# An antibody Fv against a plasmid stabilization system protein

## The starting interface

The starting design is an antibody Fv that sits across helices and an adjacent strand of its target, a plasmid stabilization system protein. All structures and outcomes here are computed predictions, unverified by experiment.

Target: MKVFLSELAETKLLKLCEYLSENWNLKTRDKFITKLTEKIKQISIEPNSCQKSSEFDNLYKCVVTKQTSFFYRIKEEKKEIEIITIFDTRQHPEKLKKDID

Starting design: VH: EVQLVQSGAEVKKPGSSVKVSCKASGGNSDNDFSSWVRQAPGQGLEWMGAIFLIISFKNYAQKFQGRVTITADESTSTAYMELSSLRSEDTAVYYCARGITIGSGALYWGQGTLVTVSS VL: NFMLTQPHSVSESPGKTVTISCTRSSGKIGNYYLQWYQQRPGSAPTTVIYEVEKRPSGVPDRFSGSIDSSSNSASLTISGLKTEDEADYYCQSGGVYFTYAIFGGGTKLTVL

Here is the predicted structure of the unmutated complex.
């Protein structure tokens, strides 16, 4: 299945990469991107392989690192997976509700 | 390892469009991104844009916003760059490039495609 | 956005060592990856250094890359200079976002 990012998820990914580069180092950013890429490959082949949300309809949670997860929906009619948001687990859980359409 | 083969030279009229292809073969084909770079006669290298293949995330140089479209067909391992509203200043050799990791730039380069824009 | 500044040309004799600089105008150079490309006349570029200091397979170890934080610059160093090293050399780096790139203006290396 084809995987793409929502506009919100793109913005959060770019900001997170900027944060890791500036406040940590390039190796830390690369480690995150490698793990993110591995999870994206996993769901492109097995769309239901991450945890299904009990709180939101047709929403899946994929843990990337201890600090970071992404949330996605499967668009079966288009054979597509949309990553809705990338969420830092250190932030308030209520902010996740704002990210969900 | 990875080989990038581009489509042949083109002669175009001002105001038209060109679409250059870049087929990848060999190596570890799980490419993080595919980039397009051009070089006008006697000039340096100029980045046009890239596509992050796994999520189809595209980014274009500001100079080319609205005129350039970069796409990929994973089933054929082929990337495309389309440049519209061509001007004489767009006469250049157009290169595709591929990197191994995000932000590492290019490891592999295509042979180049000459696009000549003349009336 | 930022600029990468390279000397227009450098020259040195065979067997000697040459260093080509690449200075970043804004942002700390160590926060971004930096590449060096070689382009011989009439040919496509080839990569001689990626990720600051790494060599692709087939690039001899007399090519090396480094960063100097105090001058906010990168350097390509070519030791044991050979006549086939005569080419244009471009540095390239990204911004704070991982998907865009800027090239330096290029440096013509002449081997006399």

Numbering is sequential along each chain. In heavy-chain CDR-H2, Ile54 and Ile55 together cover target Leu5, Thr37, Ile40 and Lys41. Heavy-chain Asp30 forms a salt bridge with target Lys41, and heavy-chain Ile102 meets target Ile33. Light-chain Tyr33 lies against target Leu26 and Asp30, while light-chain Val96, Tyr97 and Phe98 line the target helix between Leu13 and Glu18.

## CDR-H2 and CDR-L1

The first edit, heavy-chain Phe57Met, replaces a ring resting on target Glu10 and Leu14. In terms of predicted binding, it is an improvement over the starting design. Methionine keeps both contacts, while light-chain Val96 and Tyr97 take over target Cys17 from light-chain Phe98. A flexible side chain may let the neighboring loop settle differently. This becomes the working design.

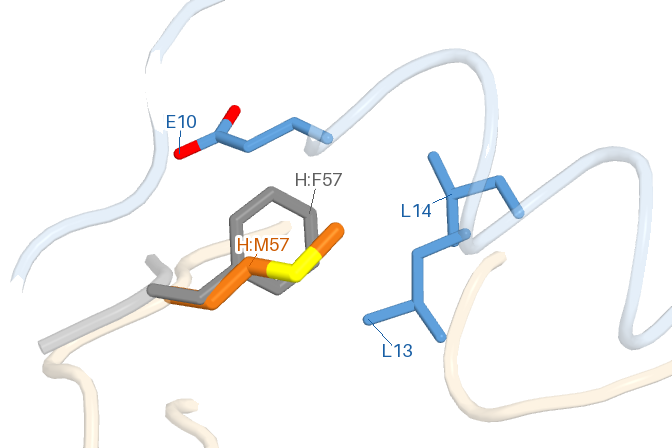
Heavy-chain Phe57Met beside target Glu10, Leu13 and Leu14, with the old side chain gray, the new one orange and target residues blue. Dashes in these pictures mark polar contacts in a single prediction; the text counts only contacts that most of the models share.

The next design combines heavy-chain Asp30Ile with light-chain Tyr32Trp and Tyr33Phe. The old residues respectively pair with target Lys41, graze target Glu22 and Leu26, and hydrogen-bond to target Asp30. The edits leave the modelled hold on the target looser than the working design's. All three new side chains touch the target, the tryptophan at Ser21, but the salt bridge and hydrogen bond disappear, which plausibly outweighs the added packing.

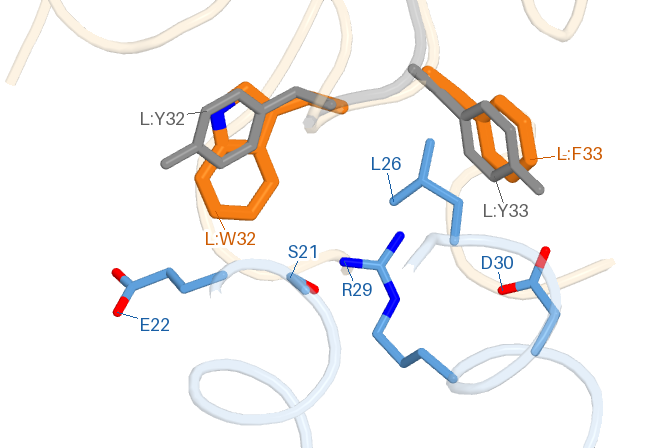
Light-chain Tyr33Phe and Tyr32Trp with target Ser21, Glu22, Leu26, Arg29 and Asp30.

Heavy-chain Met57Asn comes with light-chain Asn31Tyr and Tyr33Ile. The methionine touches target Glu10 and Leu14, the asparagine skims target Ser21, Glu22 and Leu26, and the tyrosine bonds to target Asp30. With these edits, the Fv likely ranks below the working design as a binder. The pose shifts: heavy-chain Asn57 bonds to the backbone of target Leu5, light-chain Tyr31 reaches target Glu18 and Ser21, and light-chain Ile33 makes no lasting contact. Losing the tyrosine may matter, but no edit is isolated.

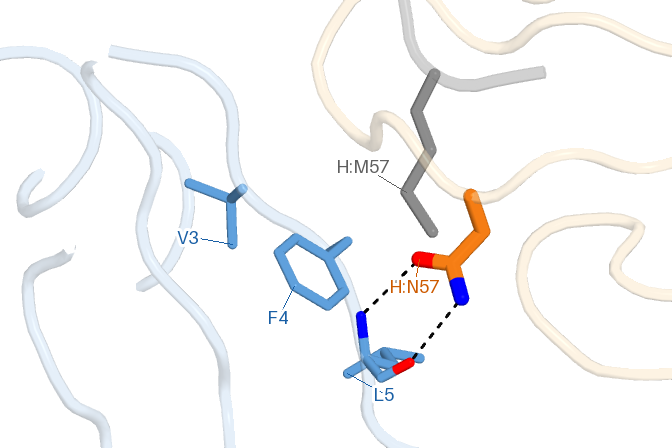
Heavy-chain Met57Asn near target Val3, Phe4 and Leu5, with the old binder overlaid on the new pose.

## The light-chain loops and the target helices

Light-chain Tyr97Phe removes the hydroxyl from a ring touching target Leu14, Cys17 and Ile33. Compared with the working design, it is predicted to enhance affinity. Phenylalanine keeps those partners and adds target Leu13, probably because this nonpolar patch suits a ring with no polar group to bury. The edit is carried forward.

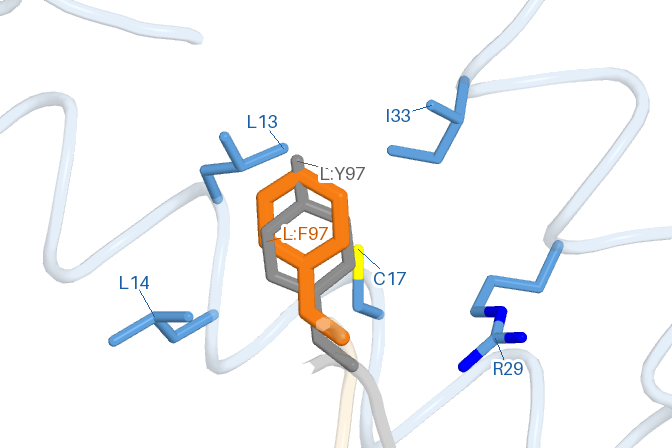
Light-chain Tyr97Phe among target Leu13, Leu14, Cys17, Arg29 and Ile33.

Light-chain Tyr32Glu replaces a ring that only brushes target Leu26. For predicted binding, it is neither a gain nor a loss. Glutamate forms a salt bridge with target Arg29, and light-chain Val96 trades target Glu18 for Arg29. The ion pair may only repay the cost of taking its charges partly out of water. The working design stays unchanged.

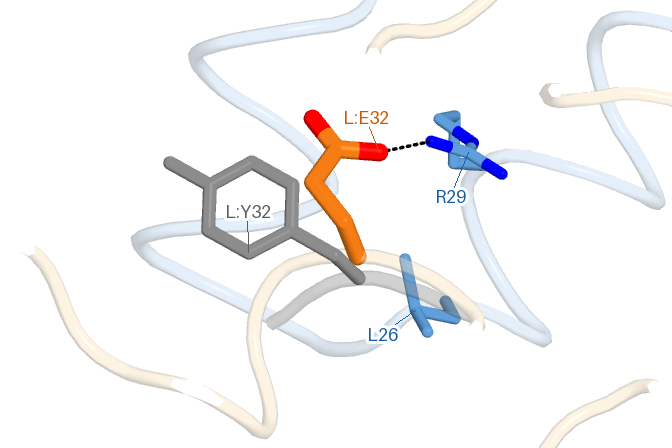
Light-chain Tyr32Glu with target Leu26 and Arg29.

## The heavy-chain loops and their light-chain neighbors

Light-chain Tyr32Glu returns with heavy-chain Ile54Leu and light-chain Val52Asn. The isoleucine lies against target Ile40 and Lys41, while the valine has no regular partner. Together, the edits leave the computed hold on the target tighter. Leucine covers target Thr37 and Ile40, glutamate again pairs with target Arg29, and asparagine stays out of contact. Since the glutamate alone is neutral, a better leucine fit is plausible, though not separately tested. All three edits enter the working design.

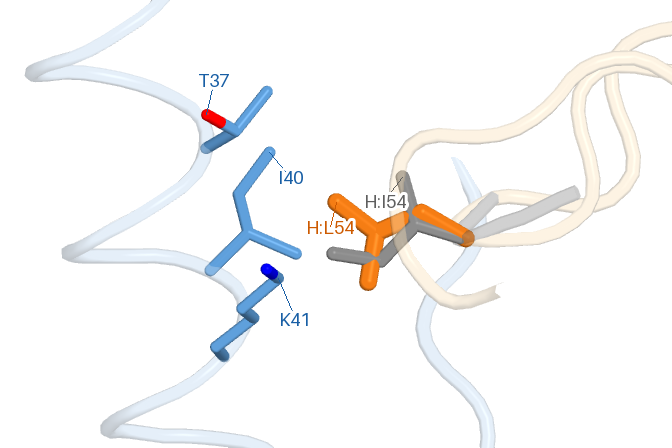
Heavy-chain Ile54Leu with target Thr37, Ile40 and Lys41.

Heavy-chain Asn31Arg lengthens a residue that grazes target Thr37. The resulting Fv likely ranks alongside the working design as a binder. Arginine rests more fully on that threonine, and the backbone of heavy-chain Ile102 gains a hydrogen bond to target Arg29. Restraining a long side chain may offset these additions, and the edit is not kept.

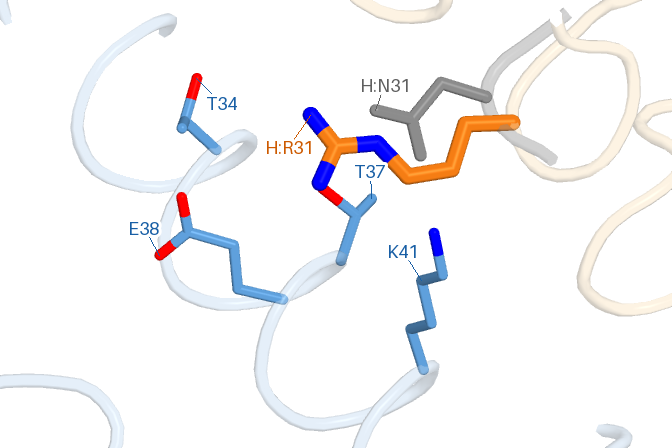
Heavy-chain Asn31Arg with target Thr34, Thr37, Glu38 and Lys41.

Heavy-chain Met57Lys and Lys58Ile accompany light-chain Phe98Arg. Of the old residues, only the methionine consistently touches the target, at Glu10. The set is predicted to preserve affinity and is not adopted. The new lysine forms a salt bridge with target Glu10, while the other two positions remain unengaged. Its long aliphatic stem may stand in for methionine.

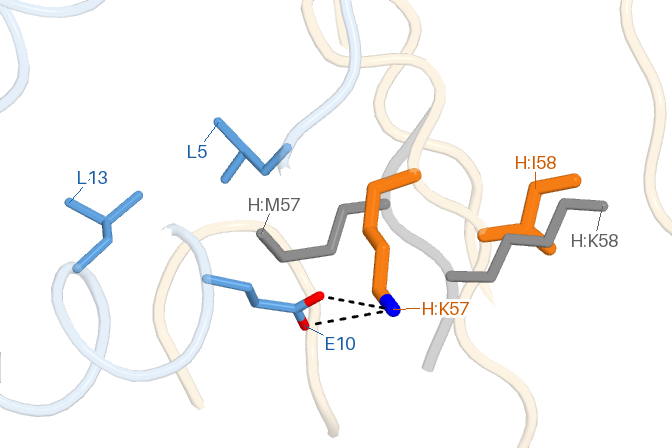
Heavy-chain Met57Lys and Lys58Ile with target Leu5, Glu10 and Leu13.

Heavy-chain Phe52Gly and Leu53Ile, at residues that skim target Thr37 and Lys2 respectively, join light-chain Tyr33Phe, opposite target Leu26 and Asp30. In predicted binding, this is a step backward from the working design. The hydrogen bond to target Asp30 is lost again, and light-chain Glu51 comes close to that like charge. Heavy-chain Leu54 also leaves target Thr37. Charge repulsion, the missing bond or a loop loosened by glycine could each contribute.

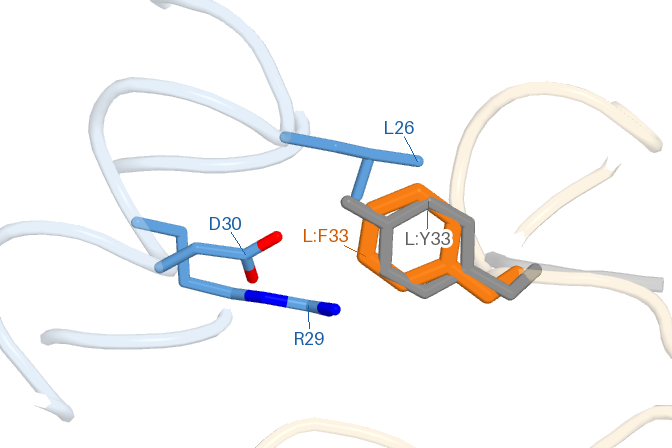
Light-chain Tyr33Phe with target Leu26, Arg29 and Asp30.

Heavy-chain Lys58Ile, now alone, alters a residue with no stable target contact. It leaves the modelled hold as it was and is set aside. Isoleucine also finds no partner, which probably explains the indifference, although heavy-chain Ile55 loses touch with target Val3.

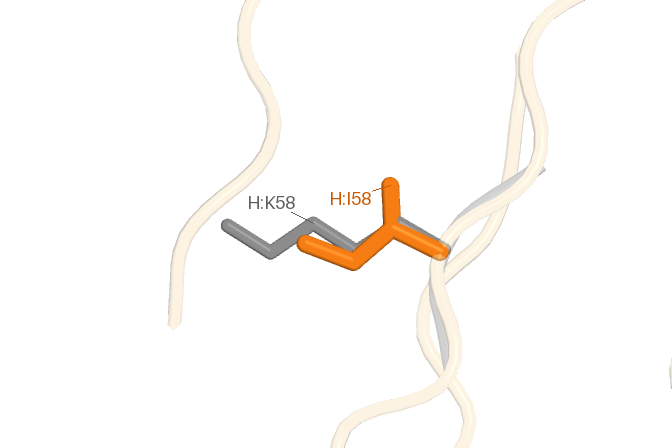
Heavy-chain Lys58Ile, with no target residue near enough to draw.

## CDR-L1 and the base of CDR-H3

Heavy-chain Phe52Arg is combined with light-chain Gly30Ala and Glu32Gly. The first two old residues brush target Thr37 and Leu26 respectively, and the glutamate pairs with target Arg29. This Fv likely ranks below the working design as a binder. Arginine finds no partner, and the salt bridge disappears. Because that bridge brought no gain alone, removing heavy-chain Phe52 or making CDR-L1 more flexible may also matter.

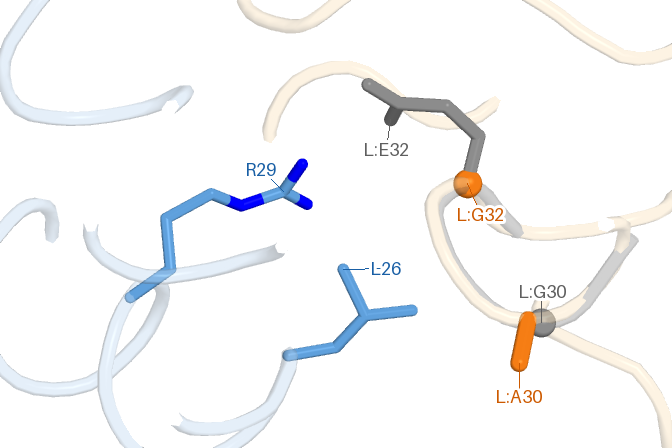
Light-chain Glu32Gly and Gly30Ala with target Leu26 and Arg29.

Heavy-chain Gly99Ser adds a small side chain where glycine has no persistent target contact. In terms of expected binding, it is neither better nor worse than the working design. Serine also stays clear of the target and seems small enough to be accommodated. Glycine is retained.

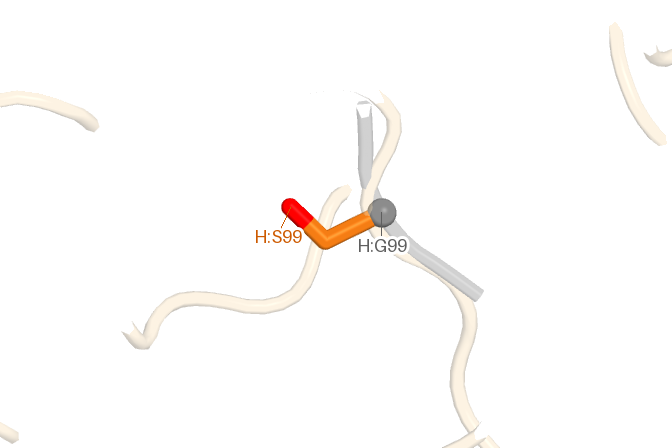
Heavy-chain Gly99Ser, with no target residue within drawing range.

Light-chain Gly30Arg changes a residue at the fringe of target Leu26. It leaves the predicted hold on the target unchanged. Arginine only grazes the same leucine, and light-chain Asn31 gains a hydrogen bond to target Glu22. The added bulk probably faces solvent, and the edit is not carried forward.

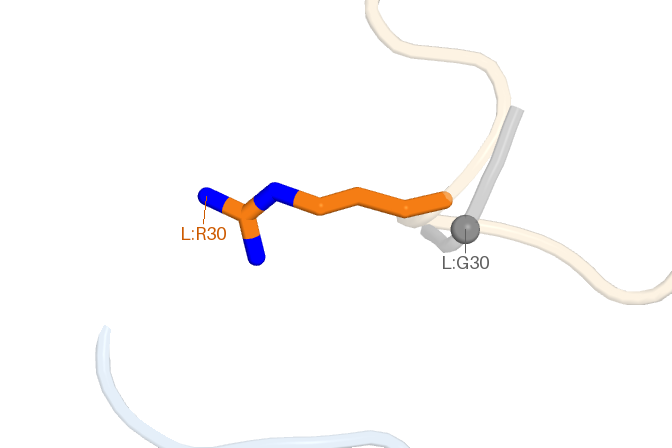
Light-chain Gly30Arg, with no target residue close enough to show.

## CDR-H2 and the surrounding loops

Heavy-chain Ile55Glu replaces a side chain nestled against target Val3, Leu5 and Ile40. With it, the Fv likely ranks below the working design as a binder. Glutamate holds none of these contacts, presumably because a nonpolar patch offers a carboxylate nothing in exchange for its surrounding water.

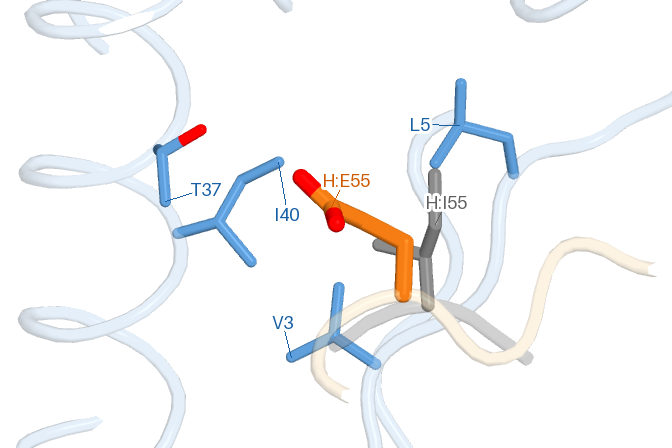
Heavy-chain Ile55Glu with target Val3, Leu5, Thr37 and Ile40.

Heavy-chain Gly99Asn comes with light-chain Glu32Asn and Thr99Leu. The glycine has no target partner, the glutamate pairs with target Arg29, and the threonine touches target Leu14. Compared with the working design, the set is predicted to reduce affinity. Both light-chain interactions vanish, and new packing elsewhere, including heavy-chain Met57 on target Leu14, apparently does not compensate. The individual effects cannot be separated.

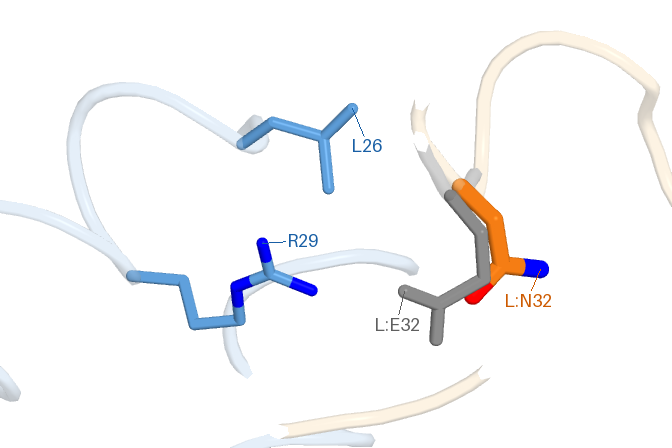
Light-chain Glu32Asn with target Leu26 and Arg29.

Heavy-chain Asn31Leu revisits the residue that skims target Thr37. For predicted binding, it is neither a gain nor a loss, and it is not kept. Leucine makes no lasting contact. Together with the arginine result, this suggests that the position contributes little.

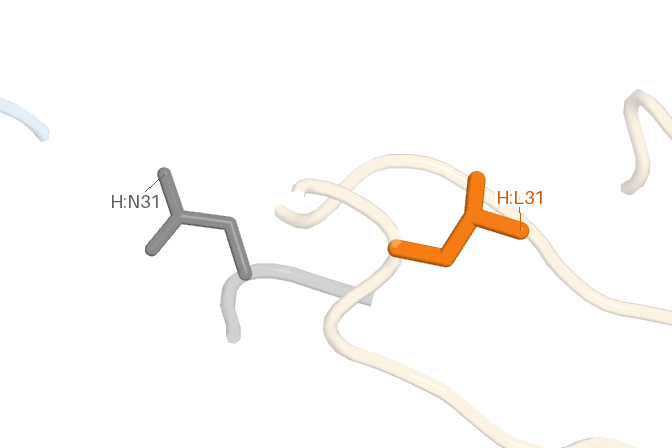
Heavy-chain Asn31Leu, with the old binder overlaid on the new pose and no target residue near enough to draw.

## The whole interface

The best design overall carries heavy-chain Ile54Leu and Phe57Met with light-chain Tyr32Glu, Val52Asn and Tyr97Phe. It is predicted to bind far better than the starting design, and its interface is modelled with confidence.

Final design: VH: EVQLVQSGAEVKKPGSSVKVSCKASGGNSDNDFSSWVRQAPGQGLEWMGAIFLLISMKNYAQKFQGRVTITADESTSTAYMELSSLRSEDTAVYYCARGITIGSGALYWGQGTLVTVSS VL: NFMLTQPHSVSESPGKTVTISCTRSSGKIGNEYLQWYQQRPGSAPTTVIYENEKRPSGVPDRFSGSIDSSSNSASLTISGLKTEDEADYYCQSGGVFFTYAIFGGGTKLTVL

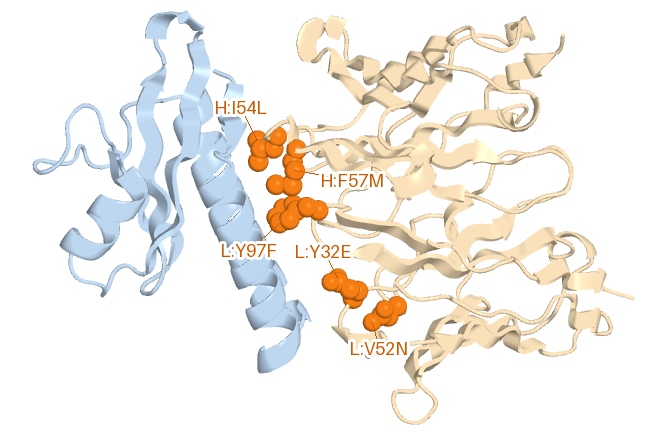
The final complex, with the target pale blue, the binder pale orange and side chains that differ from the start as orange spheres.

The predictions favor nonpolar side chains on two target patches. One, formed by target Val3, Leu5, Thr37 and Ile40, takes aliphatic residues such as heavy-chain Leu54 and Ile55. The other, around target Leu13, Leu14, Cys17 and Ile33, prefers phenylalanine to tyrosine at light-chain 97, flanked by light-chain Val96 and Thr99 and heavy-chain Ile102. Beside target Glu10, heavy-chain 57 appears to suit a long, flexible side chain, with methionine preferred to phenylalanine and lysine tolerated in combination.

Among polar contacts, the predictions favor keeping light-chain Tyr33, whose ring covers target Leu26 and whose hydroxyl bonds to target Asp30. Every design replacing it fares worse, though always with other edits present. Light-chain Glu32 suits target Arg29, but an added salt bridge does not by itself ensure a predicted gain. The changes to avoid are a negative charge at heavy-chain 55 and, less certainly, combinations that remove light-chain Tyr33, light-chain Glu32 or heavy-chain Phe52.